# Fitting an antibody to a 4Fe-4S binding protein

The surface this antibody Fv covers is a patchwork of cysteine-rich loops and short helices, with a tryptophan, several valines and prolines, and a pair of glutamates. It belongs to a 4Fe-4S binding protein from the Terrabacteria group. All structures and outcomes here are computed predictions, and none comes from an assay.

Target: MSASISDACITCGACVWECPNGAIVPGDPRPVVTAGRCTECYGFFGESQCVVVCPANAIDIALEPVEELAHRFSGLYPGRAPQDTWIWRRTAPAEPG

Starting design: VH: QVQLVQSGAEVKKPGSSVKVSCKASGGSISIDVISWVRQAPGQGLEWMGWIIPGNGRTNYAQKFQGRVIITADESSNTAYMELNSLKSEDTAVYYCAKIDFSPYPGDDYVGNFALDIWGQGTMVTVSS VL: DIVLTQTPLSLPVSLGDQASISCRSSQSLVYGNYPALLHWYLQKPGQSPKLLIYKVSNRASGVPDRFSGSGSGTDFTLKISRVEAEDLGVYFCSQTGRGFRYTFGAGTKLELK

Predicted complex (target, then binder):
């Protein structure tokens, strides 16, 4: 799962509104991520927009390989070219000390 | 209720910078989103940008990108807007305002994200 | 950026008149089944703007029921059923959409004839 929402969430709905994939929907007690729709904003933005707009820092991104995200994007939007992805980047996974 | 109190009026020369403060009372800015809006004399409202103090992220209107820096200091419960390379057309009243991130009601799916609490405004005059 | 066009820019009235202000957006404000993030503010002379109506039709706390908002898509309206002296000032519509970028209409000045 690319994104998860913790109990720090204040249920404001900013992430629901912002998600380009419609991956985040209102829920109880907090919004729910539809795992098959989250691309970490690959194909749309340089970084995950739900994290950017969350005032409570309640959203964690479990980084996935870019190949998996690109495959998911192609599945969600057959025939669509991803938006300017040359600026899209991932933070490196755990770094040696 | 949260109140926003801004720093006093300033007179600046072209090419200089101004930094306006916006102090919150009656609540913490760490869970707020603070926006800046300006209004030139006799003109309408123009959004400049916002900051989420809890994560330090900002969003700037394209017109001000590269000239505006919005910051927050949680320890003093204060947000700041700095505008660089001032021109005479930057003469305006500058407002800070809180964006309403209140929890959504039961069957209302998203918050309203309106500018619900405004500071008193800070007049910045840019003249030679 | 989404442009909001307000009409009229000036609205002379007599006290007790009904008033109607239009806000038209350059793009549809529809996203899924969620209400449009289209808001109205009133700025009285010498004061900061105050939130009047949020999400098209919801009155902010303390706003009298003579104010009503309506509309959808690109066309939105603010109505005042009977204008009172305290209602005079400049009315702004505002939107925030994807990206949480805000824009405002140019304003409508409600003033006595």
């Amino acid at each position: 799962m690319s994104a998860s929402i913790s109990d720090a969430c204040i249920t404001c709905g900013a992430c629901v509104w912002e998600c380009p994939n419609g991956a985040i929907v209102p829920g109880d007690p907090r919004p729910v991520v539809t795992a098959g729709r989250c691309t970490e904003c690959y194909g749309f933005f340089g970084e995950s927009q739900c994290v950017v707009v969350c005032p409570a820092n309640a959203i964690d991104i479990a980084l996935e390989p870019v190949e998996e995200l690109a495959h998911r994007f192609s599945g969600l939007y057959p025939g669509r070219a991803p938006q300017d992805t040359w600026i899209w980047r991932r933070t490196a996974p755990a770094e040696p000390g | 209720q949260v109140q926003l109190v801004q720093s006093g009026a300033e007179v600046k020369k072209p090419g200089s910078s101004v930094k306006v403060s916006c102090k919150a009372s009656g609540g913490s800015i760490s869970i707020d989103v603070i926006s800046w809006v300006r209004q030139a004399p006799g003109q309408g409202l123009e959004w400049m940008g916002w900051i989420i103090p809890g994560n330090g992220r900002t969003n700037y209107a394209q017109k001000f990108q590269g000239r505006v820096i919005i910051t927050a200091d949680e320890s003093s419960n204060t947000a700041y807007m700095e505008l660089n390379s001032l021109k005479s057309e930057d003469t305006a009243v500058y407002y800070c305002a809180k964006i309403d991130f209140s929890p959504y009601p039961g069957d209302d799916y998203v918050g309203n994200f309106a500018l619900d609490i405004w500071g008193q405004g800070t007049m910045v005059t840019v003249s030679s | 950026d989404i442009v909001l066009t307000q009409t009229p820019l000036s609205l002379p009235v007599s006290l007790g008149d009904q008033a109607s202000i239009s806000c038209r957006s350059s793009q549809s404000l529809v996203y899924g089944n969620y209400p449009a993030l289209l808001h109205w503010y009133l700025q009285k002379p010498g004061q900061s703007p105050k939130l009047l109506i949020y999400k098209v039709s919801n009155r902010a706390s303390g706003v009298p029921d003579r104010f009503s908002g309506s509309g959808s898509g690109t066309d939105f309206t603010l109505k005042i059923s009977r204008v009172e002296a305290e209602d005079l000032g400049v009315y702004f519509c505002s939107q925030t959409g994807r990206g949480f970028r805000y824009t405002f209409g140019a304003g409508t000045k409600l003033e006595l004839k």

Numbering runs sequentially along each chain. Binder residues are marked VH or VL, and unmarked residues are the target's. Each mutant is built on the best design so far, the reference, and compared with it.

## VH Asn55→Ser/VH Phe101→Arg

Would this mutant bind better or worse than the reference?

Result: Far worse, by prediction, with no reliable pose. In the reference, VH Asn55 hydrogen-bonds to the backbone of Val52 and Cys54, while VH Phe101 rests on Cys12, Ala14 and Pro55. Serine has less reach, and arginine brings charge to a nonpolar patch, so either could be responsible.

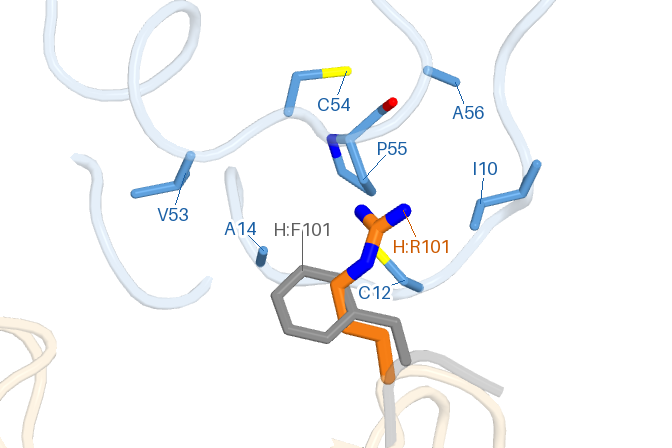
VH Phe101→Arg overlaid on the reference pose near Cys12, Ala14 and Pro55, with the old side chain gray, the new one orange and target residues blue. Each close-up shows one of several predicted models, with close polar atoms joined by dashes; the text counts only contacts that most of the models share.

## VH Val110→Ser/VL Gly99→Arg

Before this pair goes on an order sheet, does it hurt binding?

Result: No, it is predicted to be essentially neutral. VH Val110 lies against Val16 and Trp17, whereas serine only grazes Cys12 and Gly13. VL Arg99 keeps the backbone hydrogen bond to Glu18 and adds a bond to Gln49. Loss and gain may cancel, and the reference stands.

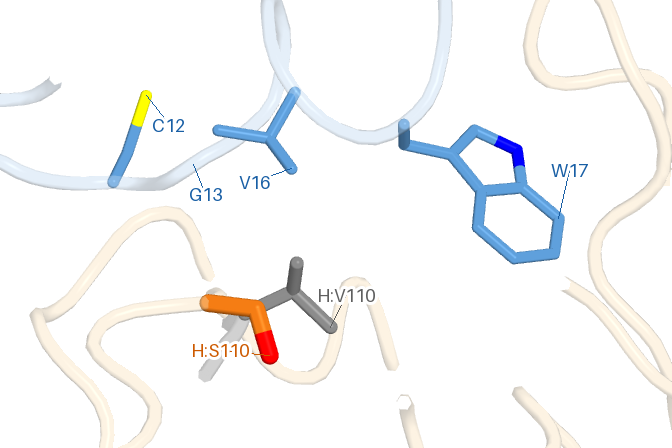
VH Val110→Ser beside Cys12, Gly13, Val16 and Trp17.

## VH Gly54→Ser/VH Phe101→Glu/VL Leu37→Trp

Is the antibody a worse binder after these mutations?

Result: Yes, predicted binding is far worse, and the pose is uncertain. Originally, VH Gly54 bonds to Asn57 through its backbone and VL Leu37 touches Trp17. Replacing the ring of VH Phe101 with a charge again looks unfavorable beside Cys12 and Pro55, though the other mutations add bulk and may share the blame.

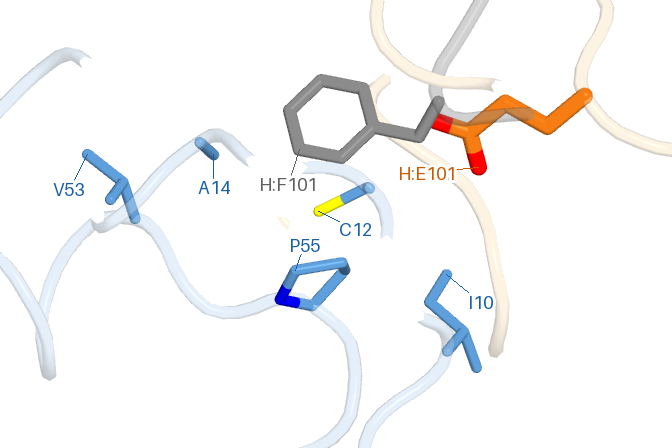
VH Phe101→Glu overlaid on the reference pose near Cys12, Ala14 and Pro55.

## VH Gly54→Asn/VL Leu37→Phe

Would this pair bind better or worse than the reference?

Result: Much worse, the prediction says. Both mutations enlarge residues that meet the target, VH Gly54 at Asn57 and VL Leu37 at Trp17. No dependable pose emerges, so the contacts cannot tell us why this combination suffers.

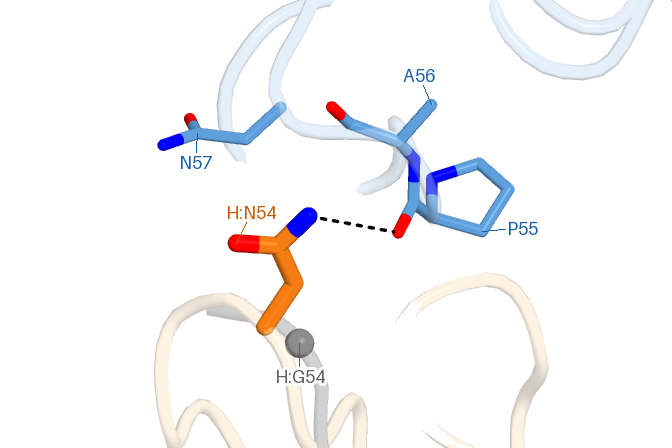
VH Gly54→Asn near Pro55, Ala56 and Asn57.

## VH Ile52→Gly/VH Arg57→Trp

Do these mutations hurt binding?

Result: Yes, predicted binding suffers badly, with no trustworthy pose. In the reference, VH Ile52 covers Val53 and Pro55, and VH Arg57 leans on Val52 while forming a salt bridge with Glu47. Glycine has no side chain to pack and tryptophan has no charge to pair, so both losses plausibly matter.

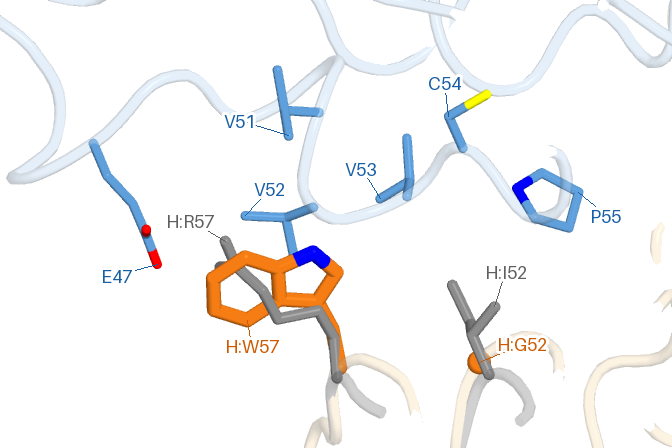
VH Ile52→Gly/VH Arg57→Trp overlaid on the reference pose near Glu47, Val52, Val53 and Pro55.

## VL Tyr34→Phe/VL Gly99→Leu

Is this mutant a worse binder than the reference?

Result: No, it is predicted to bind better and becomes the reference. VL Phe34 stays on Val16 and Trp17 but gives up tyrosine's contact with Pro26. VL Leu99 keeps glycine's backbone bond to Glu18 and now reaches Gln49 and Val52. That added packing may outweigh losses elsewhere: VH Ile52 leaves Val53, and the bonds from VH Gly54 to Asn57 and VH Asn55 to Val52 disappear.

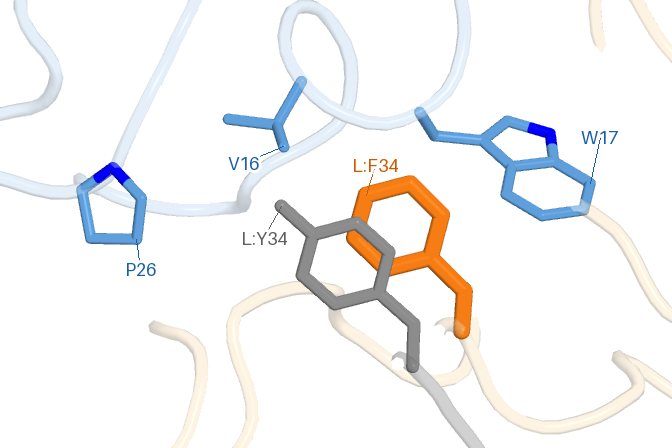
VL Tyr34→Phe beside Val16, Trp17 and Pro26.

## VH Ile52→Tyr/VH Ser102→Lys

Would this mutant bind better or worse?

Result: Far worse, as modelled. Tyrosine extends the contact of VH Ile52 from Pro55 to Ile10 and Ala56, while lysine loses the faint touch of VH Ser102 on Thr11 and Cys12. The antibody shifts, making new contacts around Pro55 and Ala56 but breaking the salt bridge from VH Arg57 to Glu47. The ring may be too large for the original fit.

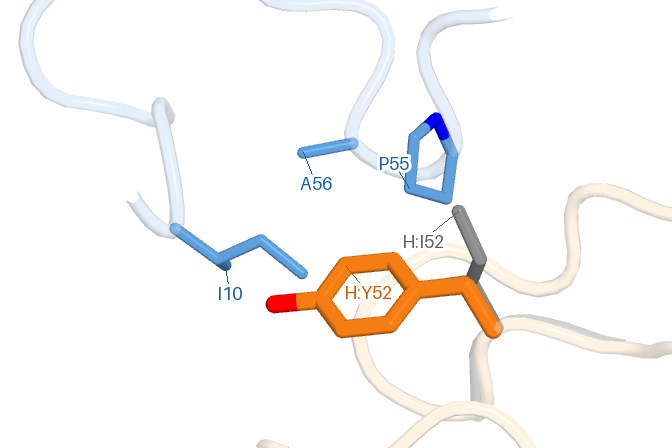
VH Ile52→Tyr near Ile10, Pro55 and Ala56, with the reference overlaid on the mutant's pose.

## VL Gly97→Asn/VL Arg98→His

Before ordering this pair, should we expect it to hurt binding?

Result: Yes, predicted binding suffers. VL position 97 only skims Trp17 and Glu18 with either residue. VL Arg98 bonds to the Trp17 backbone and lies against Glu18, whereas histidine bonds to Glu18 and meets Phe45. VL Leu99 also leaves Gln49. The contacts lost earlier at VH positions 52, 54 and 55 return, apparently without making up the difference.

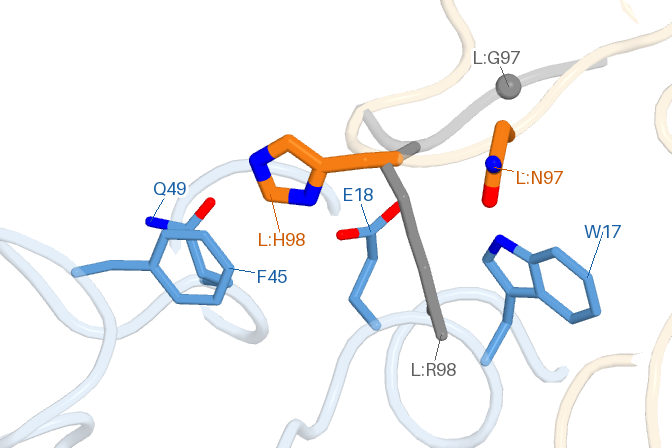
VL Gly97→Asn/VL Arg98→His beside Trp17, Glu18, Phe45 and Gln49.

## VH Ile31→Leu/VL Arg98→Lys

Is the antibody a worse binder with these mutations?

Result: No, it is predicted to bind about the same, so the reference stays. VH Ile31 brushes Ile10 and Pro55, while leucine settles on Ala56. VL Lys98 preserves the bond to the Trp17 backbone and packs against Trp17 and Glu18. Another long, positive side chain seems able to do arginine's job.

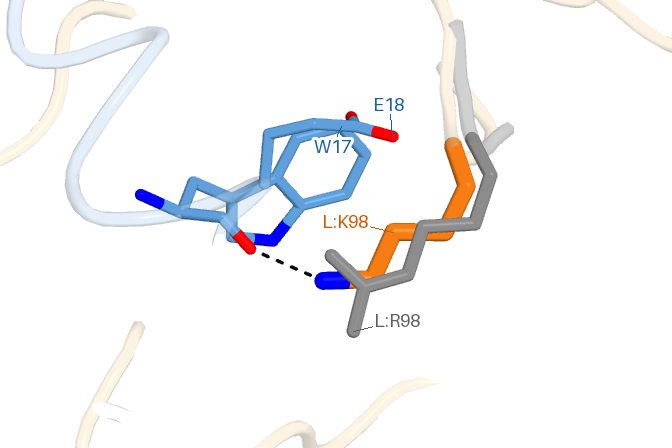
VL Arg98→Lys beside Trp17 and Glu18.

## VH Tyr104→Ile/VH Tyr109→Ile

Would this mutant bind better or worse than the reference?

Result: Neither; the prediction is about the same, and the reference stays. VH Tyr104 has a backbone bond to Thr11 and covers Thr11, Cys12 and Gly13, yet isoleucine makes no lasting contact. VH Tyr109 rests on Pro26, which its replacement only grazes. VH Phe113 trades Gly13 for Trp17, but the contacts do not explain why so much loss costs so little.

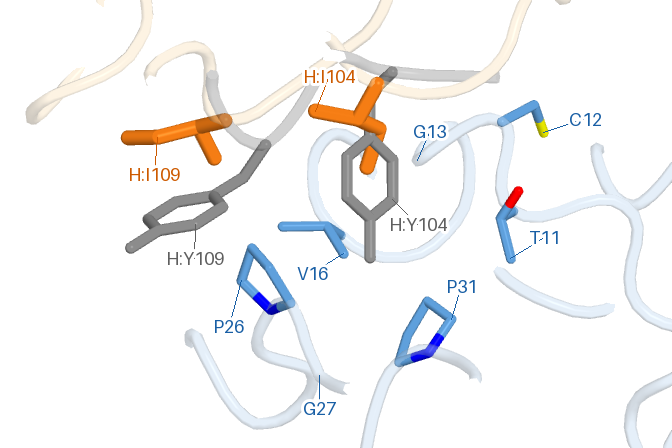
VH Tyr104→Ile/VH Tyr109→Ile near Thr11, Cys12, Gly13 and Pro26.

## VH Phe101→Val/VH Phe113→Tyr

Does this pair hurt binding?

Result: Yes, predicted binding falls sharply. Valine at VH position 101 keeps Cys12 but exchanges Pro55 for Ile10. VH Phe113 covers Cys12, Gly13 and Ala14, whereas tyrosine holds only Cys12, adding a bond to its backbone. The pose moves, and VH Tyr104 leaves Thr11 and Cys12. Valine may be too short, or the new hydroxyl may need room.

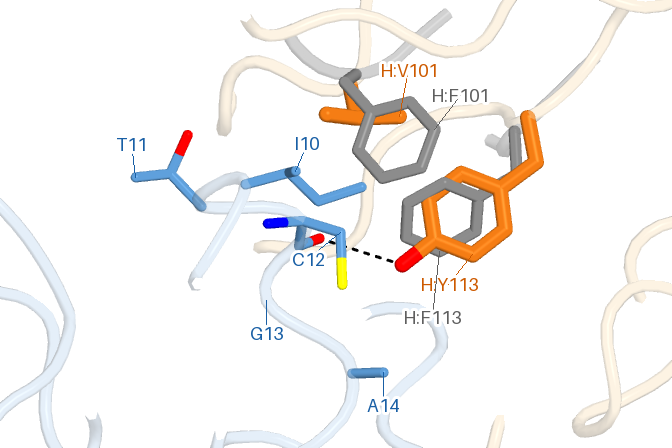
VH Phe101→Val/VH Phe113→Tyr near Ile10, Cys12 and Ala14, with the reference overlaid on the mutant's pose.

## VH Phe113→Ile/VL Tyr31→Leu

Is this mutant a worse binder than the reference?

Result: Yes, it is predicted to bind far worse. VL position 31 touches Trp17 before and after. Isoleucine at VH position 113 also meets Trp17, abandoning Cys12, Gly13 and Ala14, and VH Tyr104 loses much of its hold on that loop. Phenylalanine's flat face may suit these small residues best, though neither replacement for it is tested alone.

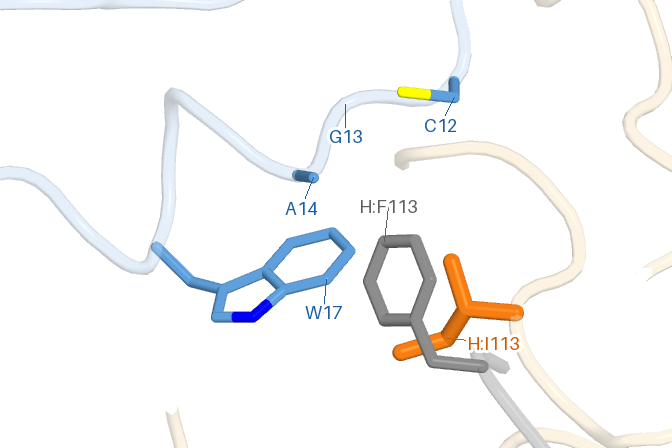
VH Phe113→Ile beside Cys12, Gly13, Ala14 and Trp17.

## VH Gly54→Asn/VH Phe101→Leu

Would this mutant bind better or worse than the reference?

Result: Better, by prediction, and this is the new reference. VH Leu101 keeps Cys12 and Pro55 and adds Ile10, suggesting that a flexible nonpolar side chain fits well. VH Asn54 skims Pro55, Ala56 and Asn57, where glycine now has no steady contact. VH Ile31 gains Ala56 and VH Ile52 regains Val53, although VH Gly111 loses its backbone bond to Cys12. VH Gly54→Asn also appears in an earlier poor mutant, so its partners or background evidently matter.

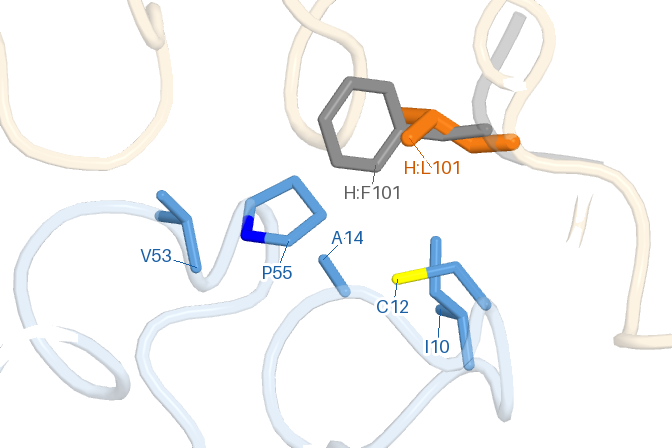
VH Phe101→Leu beside Ile10, Cys12 and Pro55.

## VH Ile52→Ala/VL Leu37→Phe

Before this mutant is ordered, does it look harmful to binding?

Result: Yes, binding is predicted to weaken. VL position 37 touches Trp17 with either side chain, but VH Ala52 loses isoleucine's contacts with Val53 and Pro55. Uncovering that nonpolar pair is a plausible cost, although both mutants carrying VL Leu37→Phe fare poorly.

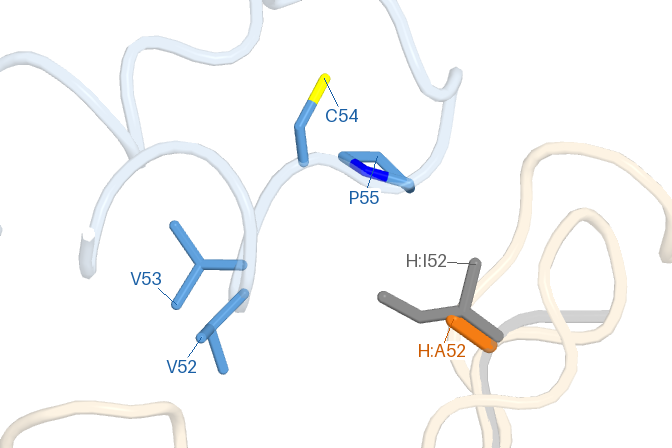
VH Ile52→Ala near Val53 and Pro55.

## VH Arg57→Trp/VL Arg98→Lys

Is the antibody a worse binder after this pair?

Result: Yes, far worse in the prediction, with no credible pose. In the reference, VL Arg98 holds Trp17 and VH Arg57 pairs with Glu47. The lysine is tolerated in an earlier mutant, so suspicion falls on the tryptophan, which cannot form that salt bridge.

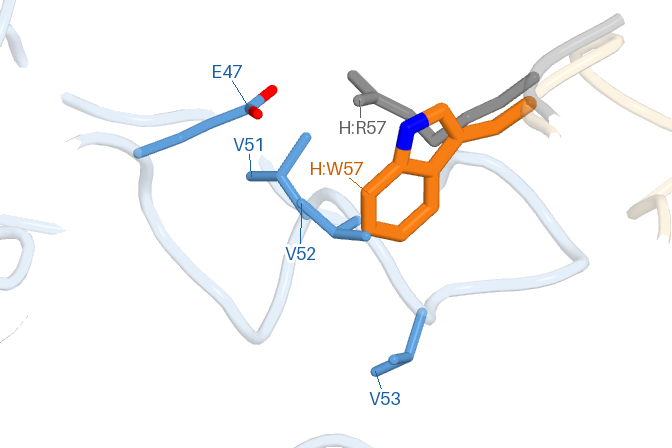
VH Arg57→Trp overlaid on the reference pose near Glu47 and Val52.

## VH Ile31→Asn/VH Pro105→Ser/VL Phe100→Tyr

Would this mutant bind better or worse than the reference?

Result: Better, as computed, and it takes over as the reference. VL Tyr100 retains phenylalanine's packing on Ala14 and Val53 and adds a hydrogen bond to the Val53 backbone. VH Asn31 keeps Ala56 and gains Ile10, while VH position 105 has no steady contact either way. The new hydroxyl is an appealing explanation, but the credit cannot be divided.

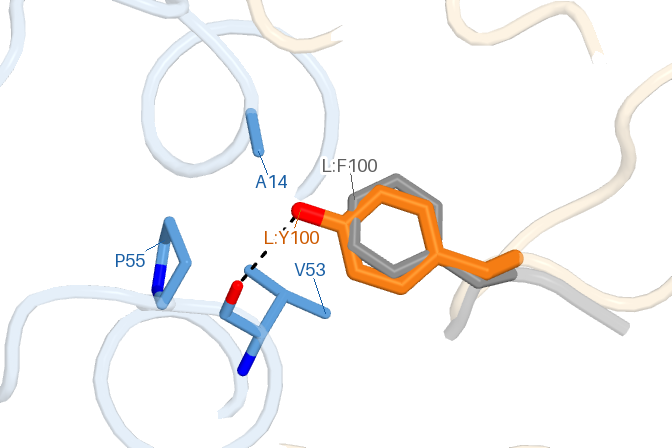
VL Phe100→Tyr beside Ala14, Val53 and Pro55.

## VH Leu101→Phe/VH Ser102→Thr/VL Leu99→Tyr

Do these mutations hurt binding?

Result: Yes, predicted binding suffers. VH Phe101 keeps Cys12 and Pro55 and adds Ile10, and VH Thr102 brushes Cys12 much as serine does. VL Tyr99 keeps Glu18 and Gln49 and adds Phe45. These contacts do not explain the decline, though the bulkier rings may fit less comfortably than the leucines.

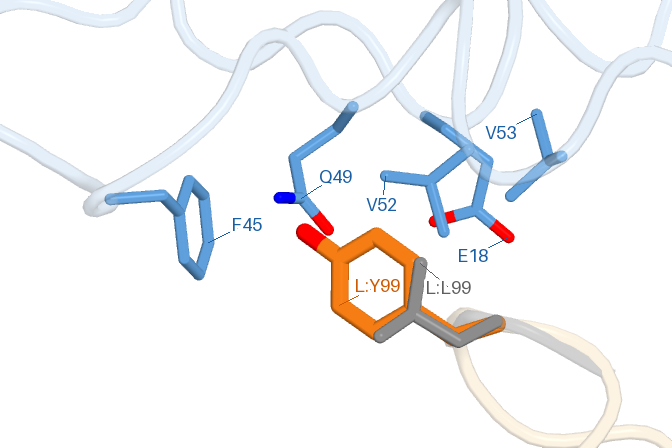
VL Leu99→Tyr beside Glu18, Phe45 and Gln49.

## VH Asn55→Asp/VH Arg57→Trp

Is this mutant a worse binder than the reference?

Result: Yes, it is predicted to bind far worse, and its pose is unresolved. VH Asn55 only grazes Cys54 and Asn57 in the reference, while VH Arg57 holds Glu47 and Val52. The mutant removes that positive charge and adds a negative one nearby, probably a poor match for the glutamate.

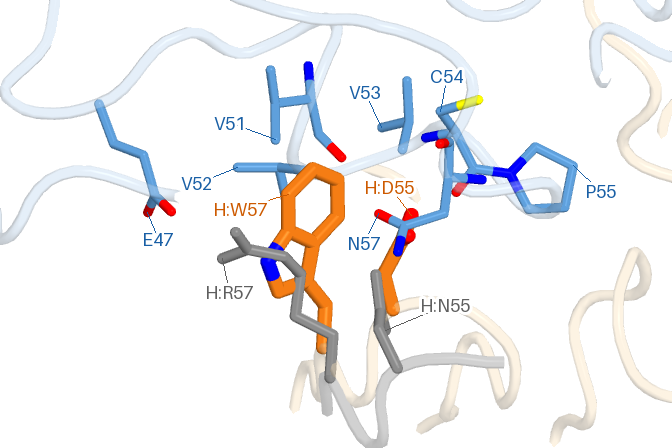
VH Asn55→Asp/VH Arg57→Trp overlaid on the reference pose near Glu47, Val52, Cys54 and Asn57.

## The final design

The best design carries VH Ile31→Asn/Gly54→Asn/Phe101→Leu/Pro105→Ser and VL Tyr34→Phe/Gly99→Leu/Phe100→Tyr. It is predicted to bind far better than the starting antibody, with a confidently modelled interface.

Final design: VH: QVQLVQSGAEVKKPGSSVKVSCKASGGSISNDVISWVRQAPGQGLEWMGWIIPNNGRTNYAQKFQGRVIITADESSNTAYMELNSLKSEDTAVYYCAKIDLSPYSGDDYVGNFALDIWGQGTMVTVSS VL: DIVLTQTPLSLPVSLGDQASISCRSSQSLVYGNFPALLHWYLQKPGQSPKLLIYKVSNRASGVPDRFSGSGSGTDFTLKISRVEAEDLGVYFCSQTGRLYRYTFGAGTKLELK

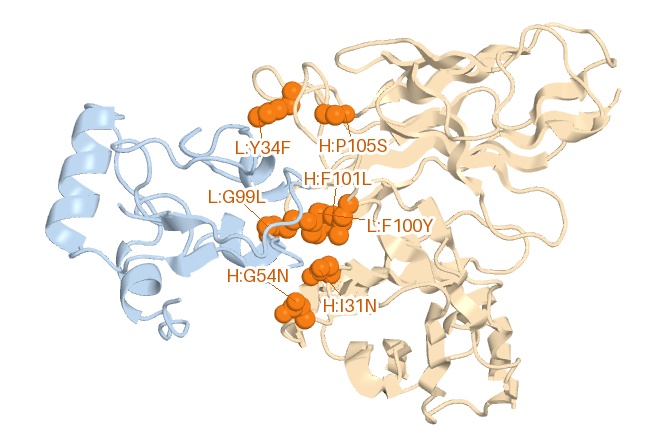
The final complex, with the target pale blue, the binder pale orange and side chains that differ from the start as orange spheres.

## What this target wants

Every mutant combines mutations, so these preferences are inferences. The predictions favor nonpolar cover over the middle of the site: VH Leu101 on Cys12 and Pro55, VH Ile52 on Val53 and Pro55, and VH Phe113 on Cys12 and Ala14. Around Trp17 they favor VL Phe34 and VL Leu37, with arginine or lysine at VL position 98 bonding to the backbone.

They also favor VH Arg57 opposite Glu47, VL Leu99 against Gln49, and VL Tyr100, which both packs on Val53 and bonds to its backbone. VH Tyr104 and VH Tyr109 appear more replaceable than their contacts suggest.

The predictions argue against charge or a short side chain at VH position 101, shrinking or enlarging VH Ile52, replacing VH Phe113, tryptophan at VH position 57, and aromatic rings at VL position 37.